Designing a minibinder against a Bacillota single-stranded DNA-binding protein

Our target is a single-stranded DNA-binding protein from Bacillota, one of a family that coats and protects exposed DNA during replication and repair.

Target sequence: MNLVVLYGRLTKDPELRYSQNGTPSCFTSVAVNRPISKEKRQEAEANGQPTADFIGIKAFGKTAEMLANYFSKGNRIAIEGRITTGSYDKNGQTIYTTDVVVSRVHFIESAKENGGGSNQGFAPQDNNAGYYPIDNSEVPF

The site lies on the target's beta strands and neighboring loops. The strands present Val5, Tyr7, Arg76, Glu80, Arg104 and His106, while the loops add Met1, Leu3, Ile108 and Glu109, so hydrophobic and charged side chains sit close together.

We begin with a helical minibinder of 66 residues: SELEKYSLAELYRELYLANGLIRYWQRELRAETDKEDRRGYRIVIMIFRRYARALRAEIARQRAAQ

Structure prediction before any mutation:
């Protein structure tokens, strides 16, 4: 099984690009808070030390368009994806890559923070649980 | 479904792990006070619950086929 779930904030505006065949792609990164105590976080912040990991994400097709059209730097985001690997040749050297490829995007911030319409680019992700309030607050813990 | 490729033993293992992740994020949610971050943590929990439901459905399907 290969599943990645990230929750955090976008570090930069998504960059939309197109292949020769017109396939859209998008690259950005997610700042994910490190699992440290409030005390350690406050100490790190006071000392100018990082408190988050910055994880690059890639999207293709309609998911790429959704990211580029409806998300900006600093927005909260949750994603589902997978780890992918690749390689390419540069000056006779093989360069190996490891990437997070997004399969599903979830909105965290309300429509009022988006300033947009209620239908802005949820692809048919079933019930759009990430965009609408979570209905399962009554599920036993 | 992609889950049909796995054995019952593998499916039960994945379900155990998914339930462990749900419990972990439920603890994080209880400790979090920021309303937007709490919403984010509920979404993470929902993602793993959806995955756990898919695992249970495939387990039931394979058991019924045997």
């Amino acid at each position: 099984m290969n599943l990645v779930v990230l929750y955090g904030r976008l570090t930069k505006d998504p960059e939309l690009r197109y292949s020769q065949n017109g396939t859209p792609s998008c690259f950005t990164s997610v700042a994910v808070n490190r699992p440290i105590s409030k005390e350690k976080r406050q100490e790190a912040e006071a000392n100018g030390q990082p408190t988050a990991d910055f994880i690059g994400i890639k999207a293709f097709g309609k998911t790429a368009e959704m990211l580029a059209n409806y998300f900006s730097k600093g927005n909260r985001i949750a994603i589902e994806g997978r780890i992918t690997t690749g390689s390419y040749d540069k000056n006779g050297q093989t360069i190996y890559t490891t990437d997070v490829v997004v399969s599903r995007v979830h909105f965290i911030e309300s429509a009022k923070e988006n300033g947009g319409g209620s239908n802005q680019g949820f692809a048919p992700q079933d019930n759009n649980a990430g965009y609408y309030p979570i209905d399962n607050s009554e599920v036993p813990f | 479904s992609e889950l049909e490729k796995y054995s019952l033993a593998e499916l039960y293992r994945e379900l155990y792990l998914a339930n462990g992740l749900i419990r972990y994020w439920q603890r994080e949610l209880r400790a979090e006070t920021d309303k937007e971050d709490r919403r984010g943590y509920r979404i993470v929990i929902m993602i793993f619950r959806r995955y756990a439901r898919a695992l249970r459905a495939e387990i039931a399907r394979q058991r019924a086929a045997q």

Its second helix lies across the site, with Asp34 and Asp37 near the target's Arg76 at one end and Tyr51 against the target's Met1 and Leu3 at the other. Every structure here is computed, and every outcome reflects a prediction about the interface rather than a measured affinity. We compare each variant with the incumbent, the best design up to that point. Mutations always refer to the binder.

1. Arg39Tyr, in the second helix, is predicted to be neutral. The arginine rests against the target's Ile108 and hydrogen-bonds to its backbone. Tyrosine keeps the side-chain contact but gives up the hydrogen bond, and the binder settles into a different position. That bond therefore seems dispensable, at least when a ring takes over the packing. We keep the starting design.

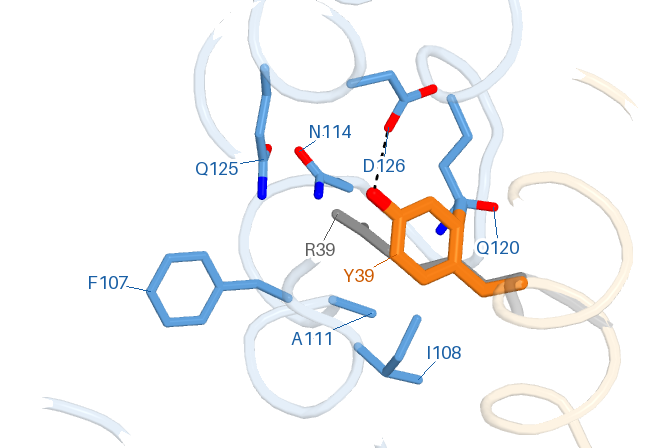
Arg39Tyr near the target's Phe107 and Ile108, with the old binder overlaid on the new pose; in the close-ups, the old side chain is gray, the new one orange and target residues blue. These views use one predicted model apiece and draw its polar contacts as dashes; only those that persist from model to model count as bonds in the text.

2. Ile47Met is predicted to destabilize the complex severely. The isoleucine sits midway along the second helix, nestled among the target's Val5, Glu80 and His106. With methionine, the model can no longer place the binder reliably, so we have no new contacts to trust. Both residues are hydrophobic, which suggests that the compact, branched shape of isoleucine matters here. Ile47 stays.

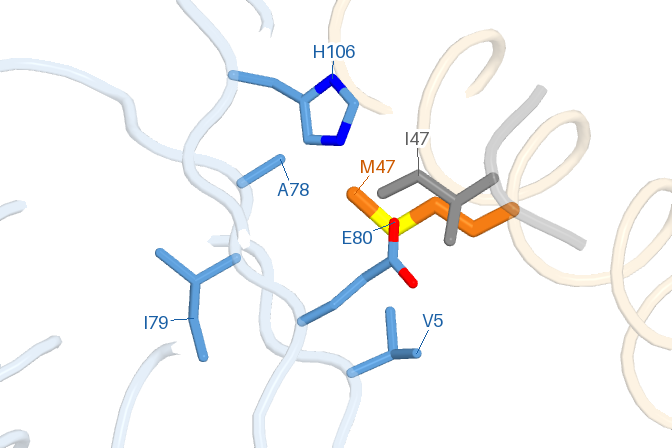
Ile47Met with the target's Val5, Ala78, Glu80 and His106.

3. With Phe48Leu, one residue further along, predicted binding is weaker. The phenylalanine ring lies against the target's Val5, whereas leucine only grazes it, and the binder moves. The smaller side chain probably covers too little of this hydrophobic spot, and we do not carry it forward.

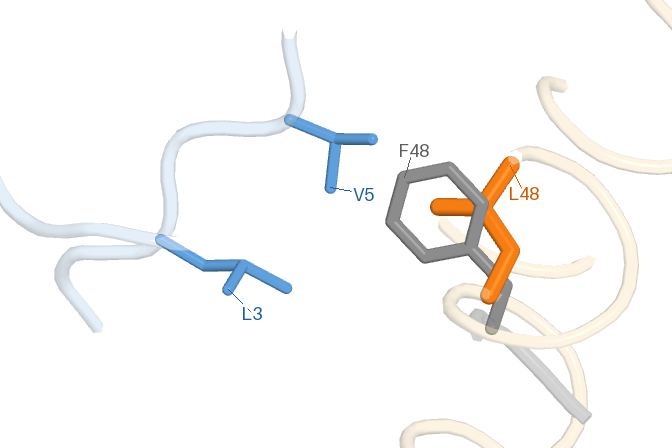
Phe48Leu beside the target's Leu3 and Val5.

4. Arg49Ser leaves the prediction essentially unchanged. Although this position is in the second helix, neither arginine nor serine makes lasting contact with the target. The binder repositions, but removing a long, charged side chain that has no partner appears to cost little. The incumbent stands.

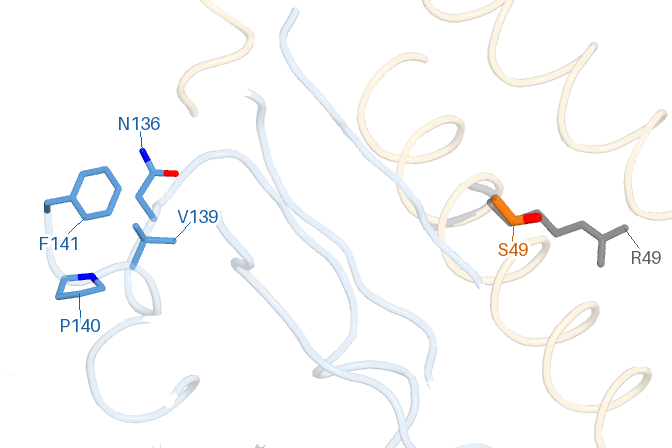
Arg49Ser with the target's Asn136, Val139, Pro140 and Phe141.

5. Tyr6Glu makes the binder about as likely to bind as before, by the model. In the loop ahead of the first helix, tyrosine just brushes the target's Met1, and glutamate does the same from an altered pose. So faint a contact may do little to distinguish a ring from a charge. We retain Tyr6.

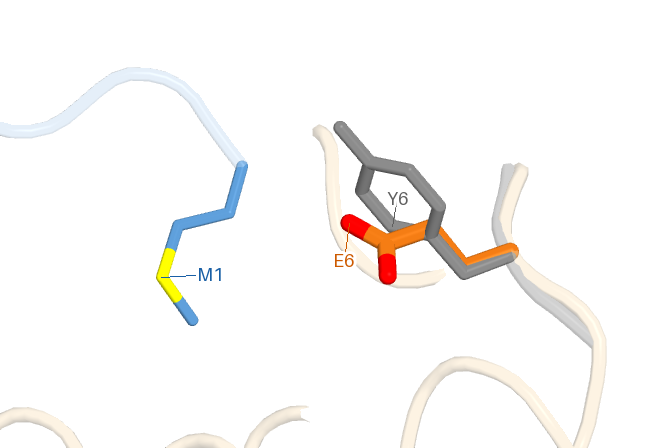
Tyr6Glu near the target's Met1, with the old binder overlaid on the new pose.

6. Ile47Arg is predicted to be strongly deleterious. In place of isoleucine's fit against the target's Val5, Glu80 and His106, we get no dependable arrangement of the two proteins. You might imagine arginine pairing with Glu80, but it also brings length and charge to the surface of Val5. Together with the methionine result, this suggests that long, flexible side chains fit poorly here, charged or not. We leave Ile47 in place.

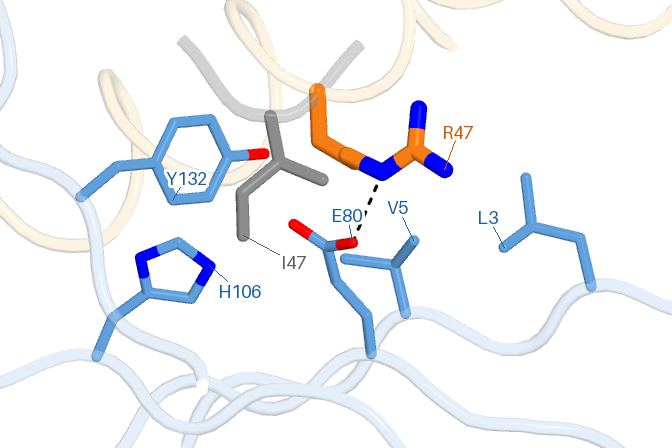
Ile47Arg with the target's Leu3, Val5, Glu80 and His106.

7. Gly40Val makes the design far less likely to bind, by the model. This glycine in the second helix lightly contacts the target's Tyr7 and Ile108, and with valine the binder's placement becomes uncertain. The likely reason is crowding: having no side chain, glycine lets the helix approach closely, and a branched residue would hold it away. A light contact can thus mark a spot with little room to spare. The glycine remains.

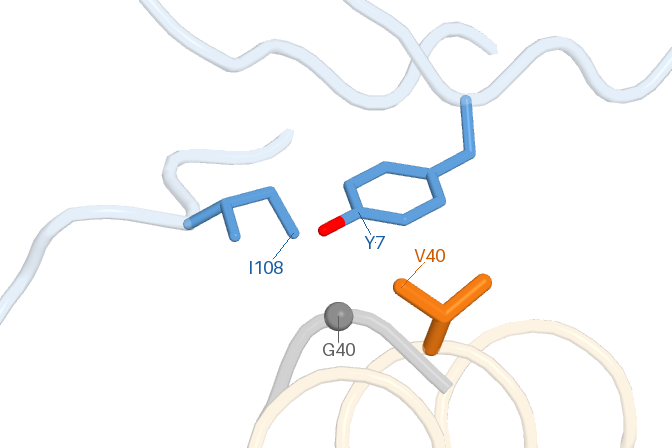
Gly40Val with the target's Tyr7 and Ile108.

8. Phe48Tyr is predicted to stabilize the complex. Both rings lie against the target's Val5, and the binder adjusts its position. Recall that leucine was unfavorable here, so the position seems to prefer an aromatic side chain. The added hydroxyl has no evident hydrogen-bond partner on the target, however, and the contacts do not explain tyrosine's advantage. This variant becomes the incumbent.

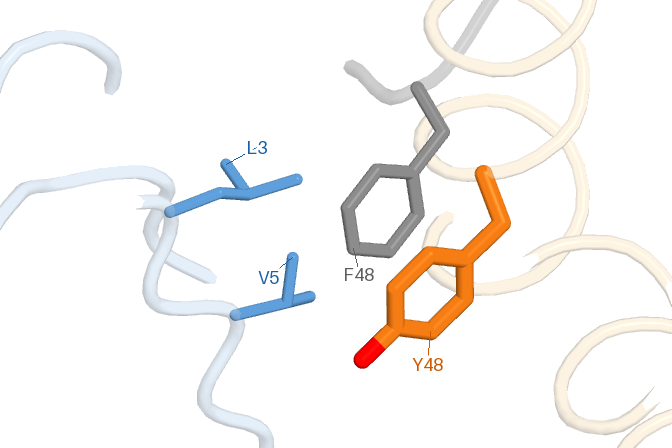
Phe48Tyr beside the target's Leu3 and Val5.

9. The pair Glu2Asp/Met46Gly is predicted to be neutral. Position 2, in the binder's opening loop, has no consistent target contact with either acid. Met46, in the second helix, skims the target's His106, and glycine loses that touch; the binder's Val44 also loses its contact with the target's Val5. These losses seem tolerable, though the two mutations could be offsetting each other. Neither is adopted.

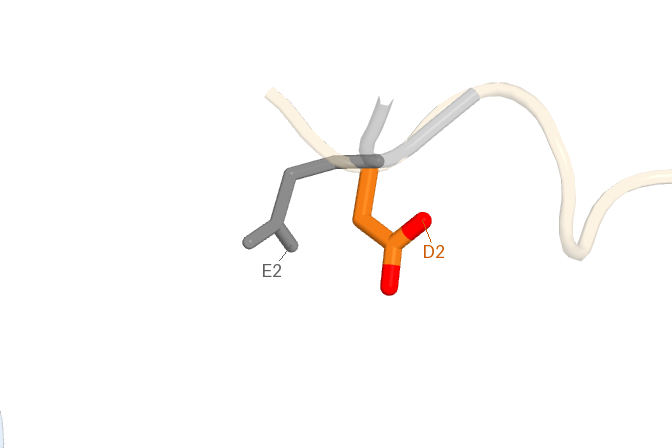
Glu2Asp, with the old binder overlaid on the new pose and no target residue close enough to draw.

10. For Glu36Leu, predicted binding is stronger. Near the start of the second helix, glutamate leans against the target's Arg76 and Glu109, but it also lies close to the like charge of the target's Glu113. Leucine keeps both packing contacts without the charge. We can infer that it relieves repulsion while offering a nonpolar surface to the hydrocarbon parts of those side chains. Leu36 joins Tyr48 in the incumbent.

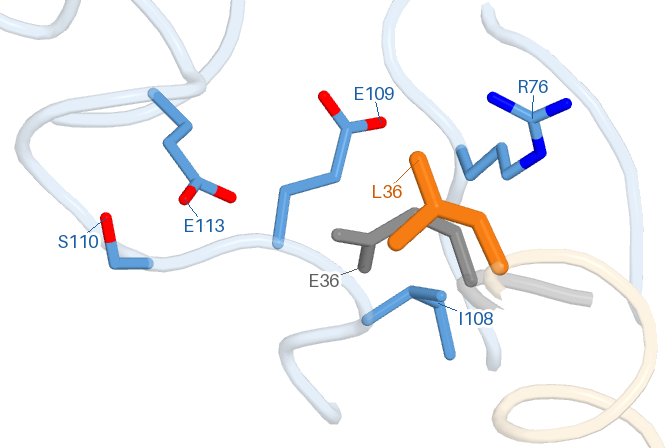
Glu36Leu with the target's Arg76, Ile108, Glu109 and Glu113.

11. Lys35Arg, right next door, brings no appreciable predicted change. Neither side chain engages the target persistently, although the binder's orientation changes. Trading one positive residue for another outside the interface gives the target little to respond to, and we keep the lysine.

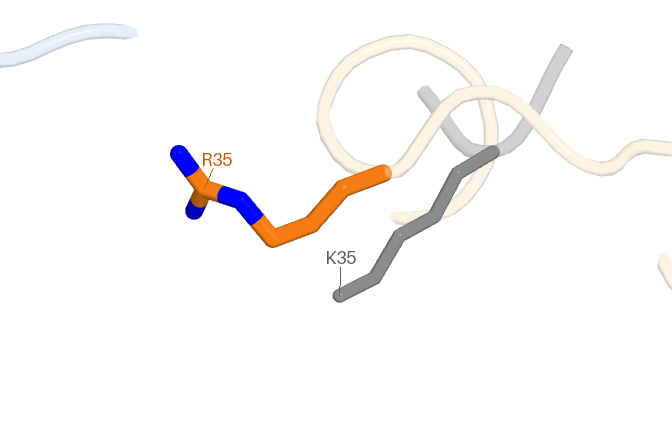
Lys35Arg, with no target residue close enough to draw.

12. Tyr6Met is predicted neither to stabilize nor to destabilize the complex. In the current incumbent, Tyr6 rests against the target's Met1, and methionine does likewise. The binder's Glu2 also gains contact with that Met1 and a hydrogen bond to the backbone of the target's Asn2. Notice that extra contacts need not improve a prediction, perhaps because chain ends are mobile. The incumbent is unchanged.

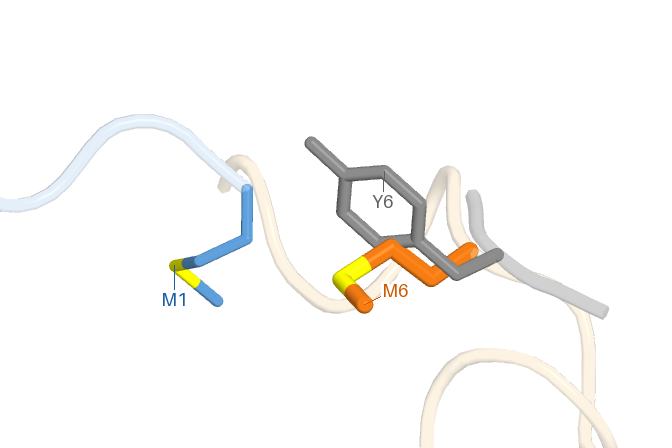
Tyr6Met beside the target's Met1.

13. Tyr6Trp/Met46Phe is predicted to be deleterious. Tryptophan preserves the contact with the target's Met1, and phenylalanine, like the methionine it replaces, only glances off the target's His106. The binder sits differently, possibly to accommodate the extra bulk, but these contacts do not account for the decline. We cannot assign it to either mutation alone, and both are dropped.

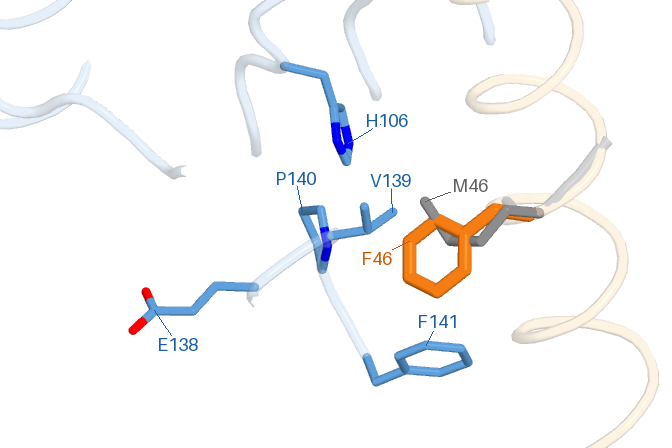
Met46Phe with the target's His106, Glu138, Val139, Pro140 and Phe141.

14. With Ile43Val, predicted binding stays about level. In the incumbent, this second-helix isoleucine contacts the target's His106 and its final residue, Phe141. Valine keeps His106 and meets Ile108 instead of Phe141. A slightly smaller branched hydrophobic residue apparently serves just as well, but with no gain we stay with isoleucine.

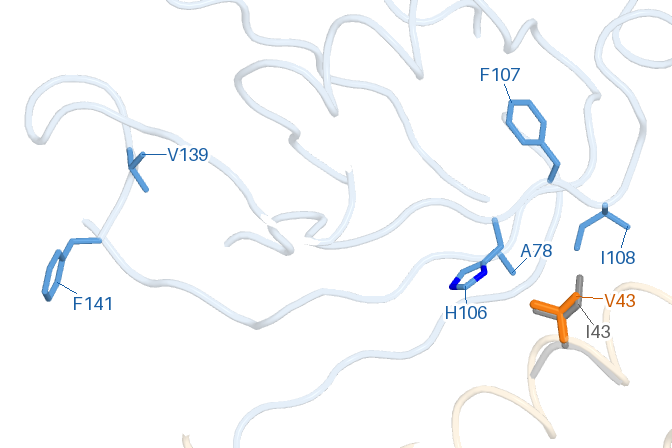
Ile43Val with the target's His106, Ile108 and Phe141.

15. Arg50Asn comes out neutral in the prediction. Late in the second helix, arginine forms a salt bridge with the target's Glu80 while lying near the positive charge of the target's Arg104. The shorter, uncharged asparagine engages neither. Attraction and repulsion may roughly cancel here, which is why we should read a salt bridge together with its neighbors. Arg50 is retained.

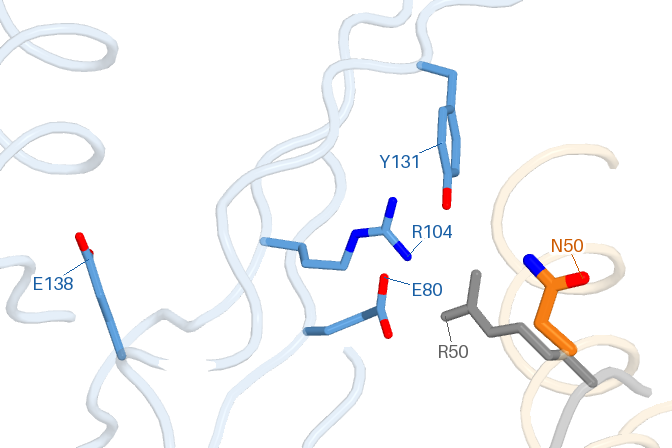
Arg50Asn with the target's Glu80 and Arg104.

16. Asp34Glu is about equally likely to bind, by the model. From the loop before the second helix, aspartate makes a salt bridge with the target's Arg76. The longer glutamate has only marginal contact with that arginine, and the binder is displaced. This bridge may be expendable because the binder's Asp37 can also pair with Arg76. We keep the aspartate.

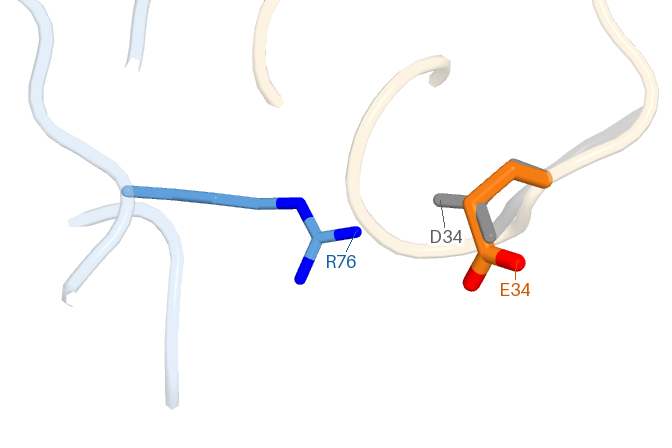
Asp34Glu near the target's Arg76, with the old binder overlaid on the new pose.

17. Glu14Tyr/Tyr51Leu is predicted to be beneficial. In the first helix, tyrosine takes over glutamate's contact with the target's Met1. In the second, leucine keeps the old tyrosine's contact with that same methionine but lets go of the target's Leu3. An aromatic ring and an aliphatic side chain plausibly suit the nonpolar methionine better than a pair that includes a charge. Neither mutation is tested alone, so they share the credit, and both enter the incumbent.

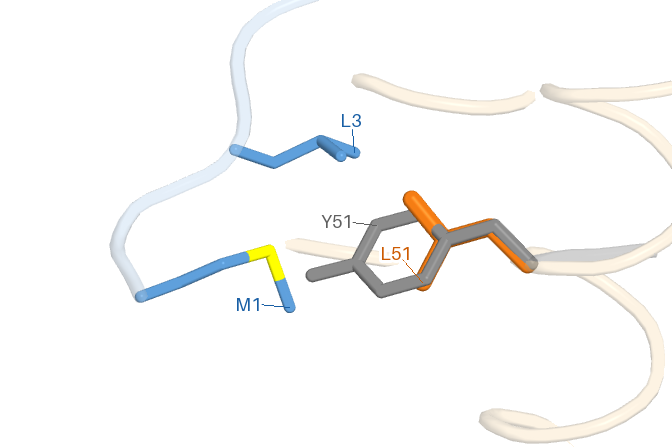
Tyr51Leu with the target's Met1 and Leu3, the old binder overlaid on the new pose.

18. Val44Ile has no clear effect on predicted binding. Both side chains reach from the second helix to the target's Val5 and Tyr7, while elsewhere the binder's Leu36 loses a contact with the target's Ile108. There seems to be room for one more carbon, but no net reward for it. Val44 stays.

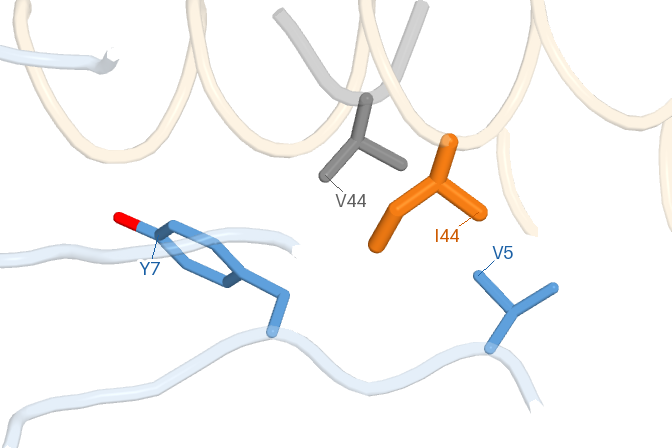
Val44Ile against the target's Val5 and Tyr7.

Our best design, then, carries Glu14Tyr/Glu36Leu/Phe48Tyr/Tyr51Leu. Its interface is modelled with confidence, and it is predicted to bind far more favorably than the starting design.

Final sequence: SELEKYSLAELYRYLYLANGLIRYWQRELRAETDKLDRRGYRIVIMIYRRLARALRAEIARQRAAQ

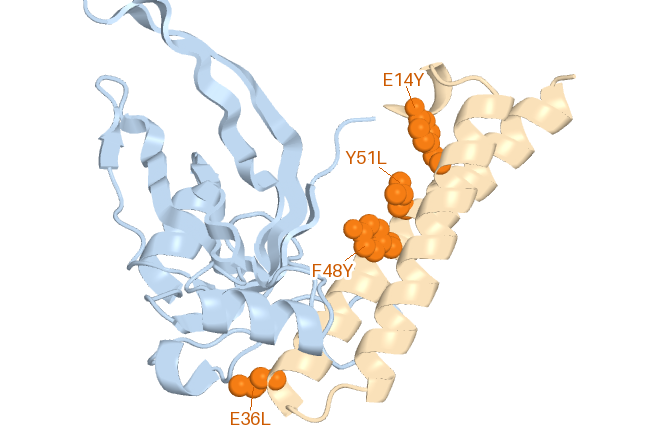
The whole final complex, with the target pale blue, the binder pale orange and the side chains that differ from the start as orange spheres.

So what does this target want? The predictions favor a helix fitted closely against its strands. On the binder, that means glycine at 40, facing the target's Tyr7 and Ile108; isoleucine at 47, among the target's Val5, Glu80 and His106; and an aromatic residue at 48, preferably tyrosine, over that same Val5. Binder positions 43 and 44 extend this hydrophobic face and accept either valine or isoleucine.

At one end, the predictions favor leucine over glutamate at binder position 36, near the target's acidic Glu109 and Glu113. At the other, they favor Tyr14 and Leu51 together around the target's Met1. The binder's Asp37 bonds with the target's Tyr7 and Arg76, and its Tyr41 rests against Tyr7, though neither position is tested. The polar bonds from binder positions 34, 39 and 50 can each be lost with little predicted cost.

The changes to avoid, by the model, are branched bulk at binder position 40, long flexible side chains at 47, a smaller aliphatic residue at 48, and the combination of Trp6 with Phe46. Above all, the predictions favor preserving the close fit at the center of the helix and matching the chemistry at its ends to the target.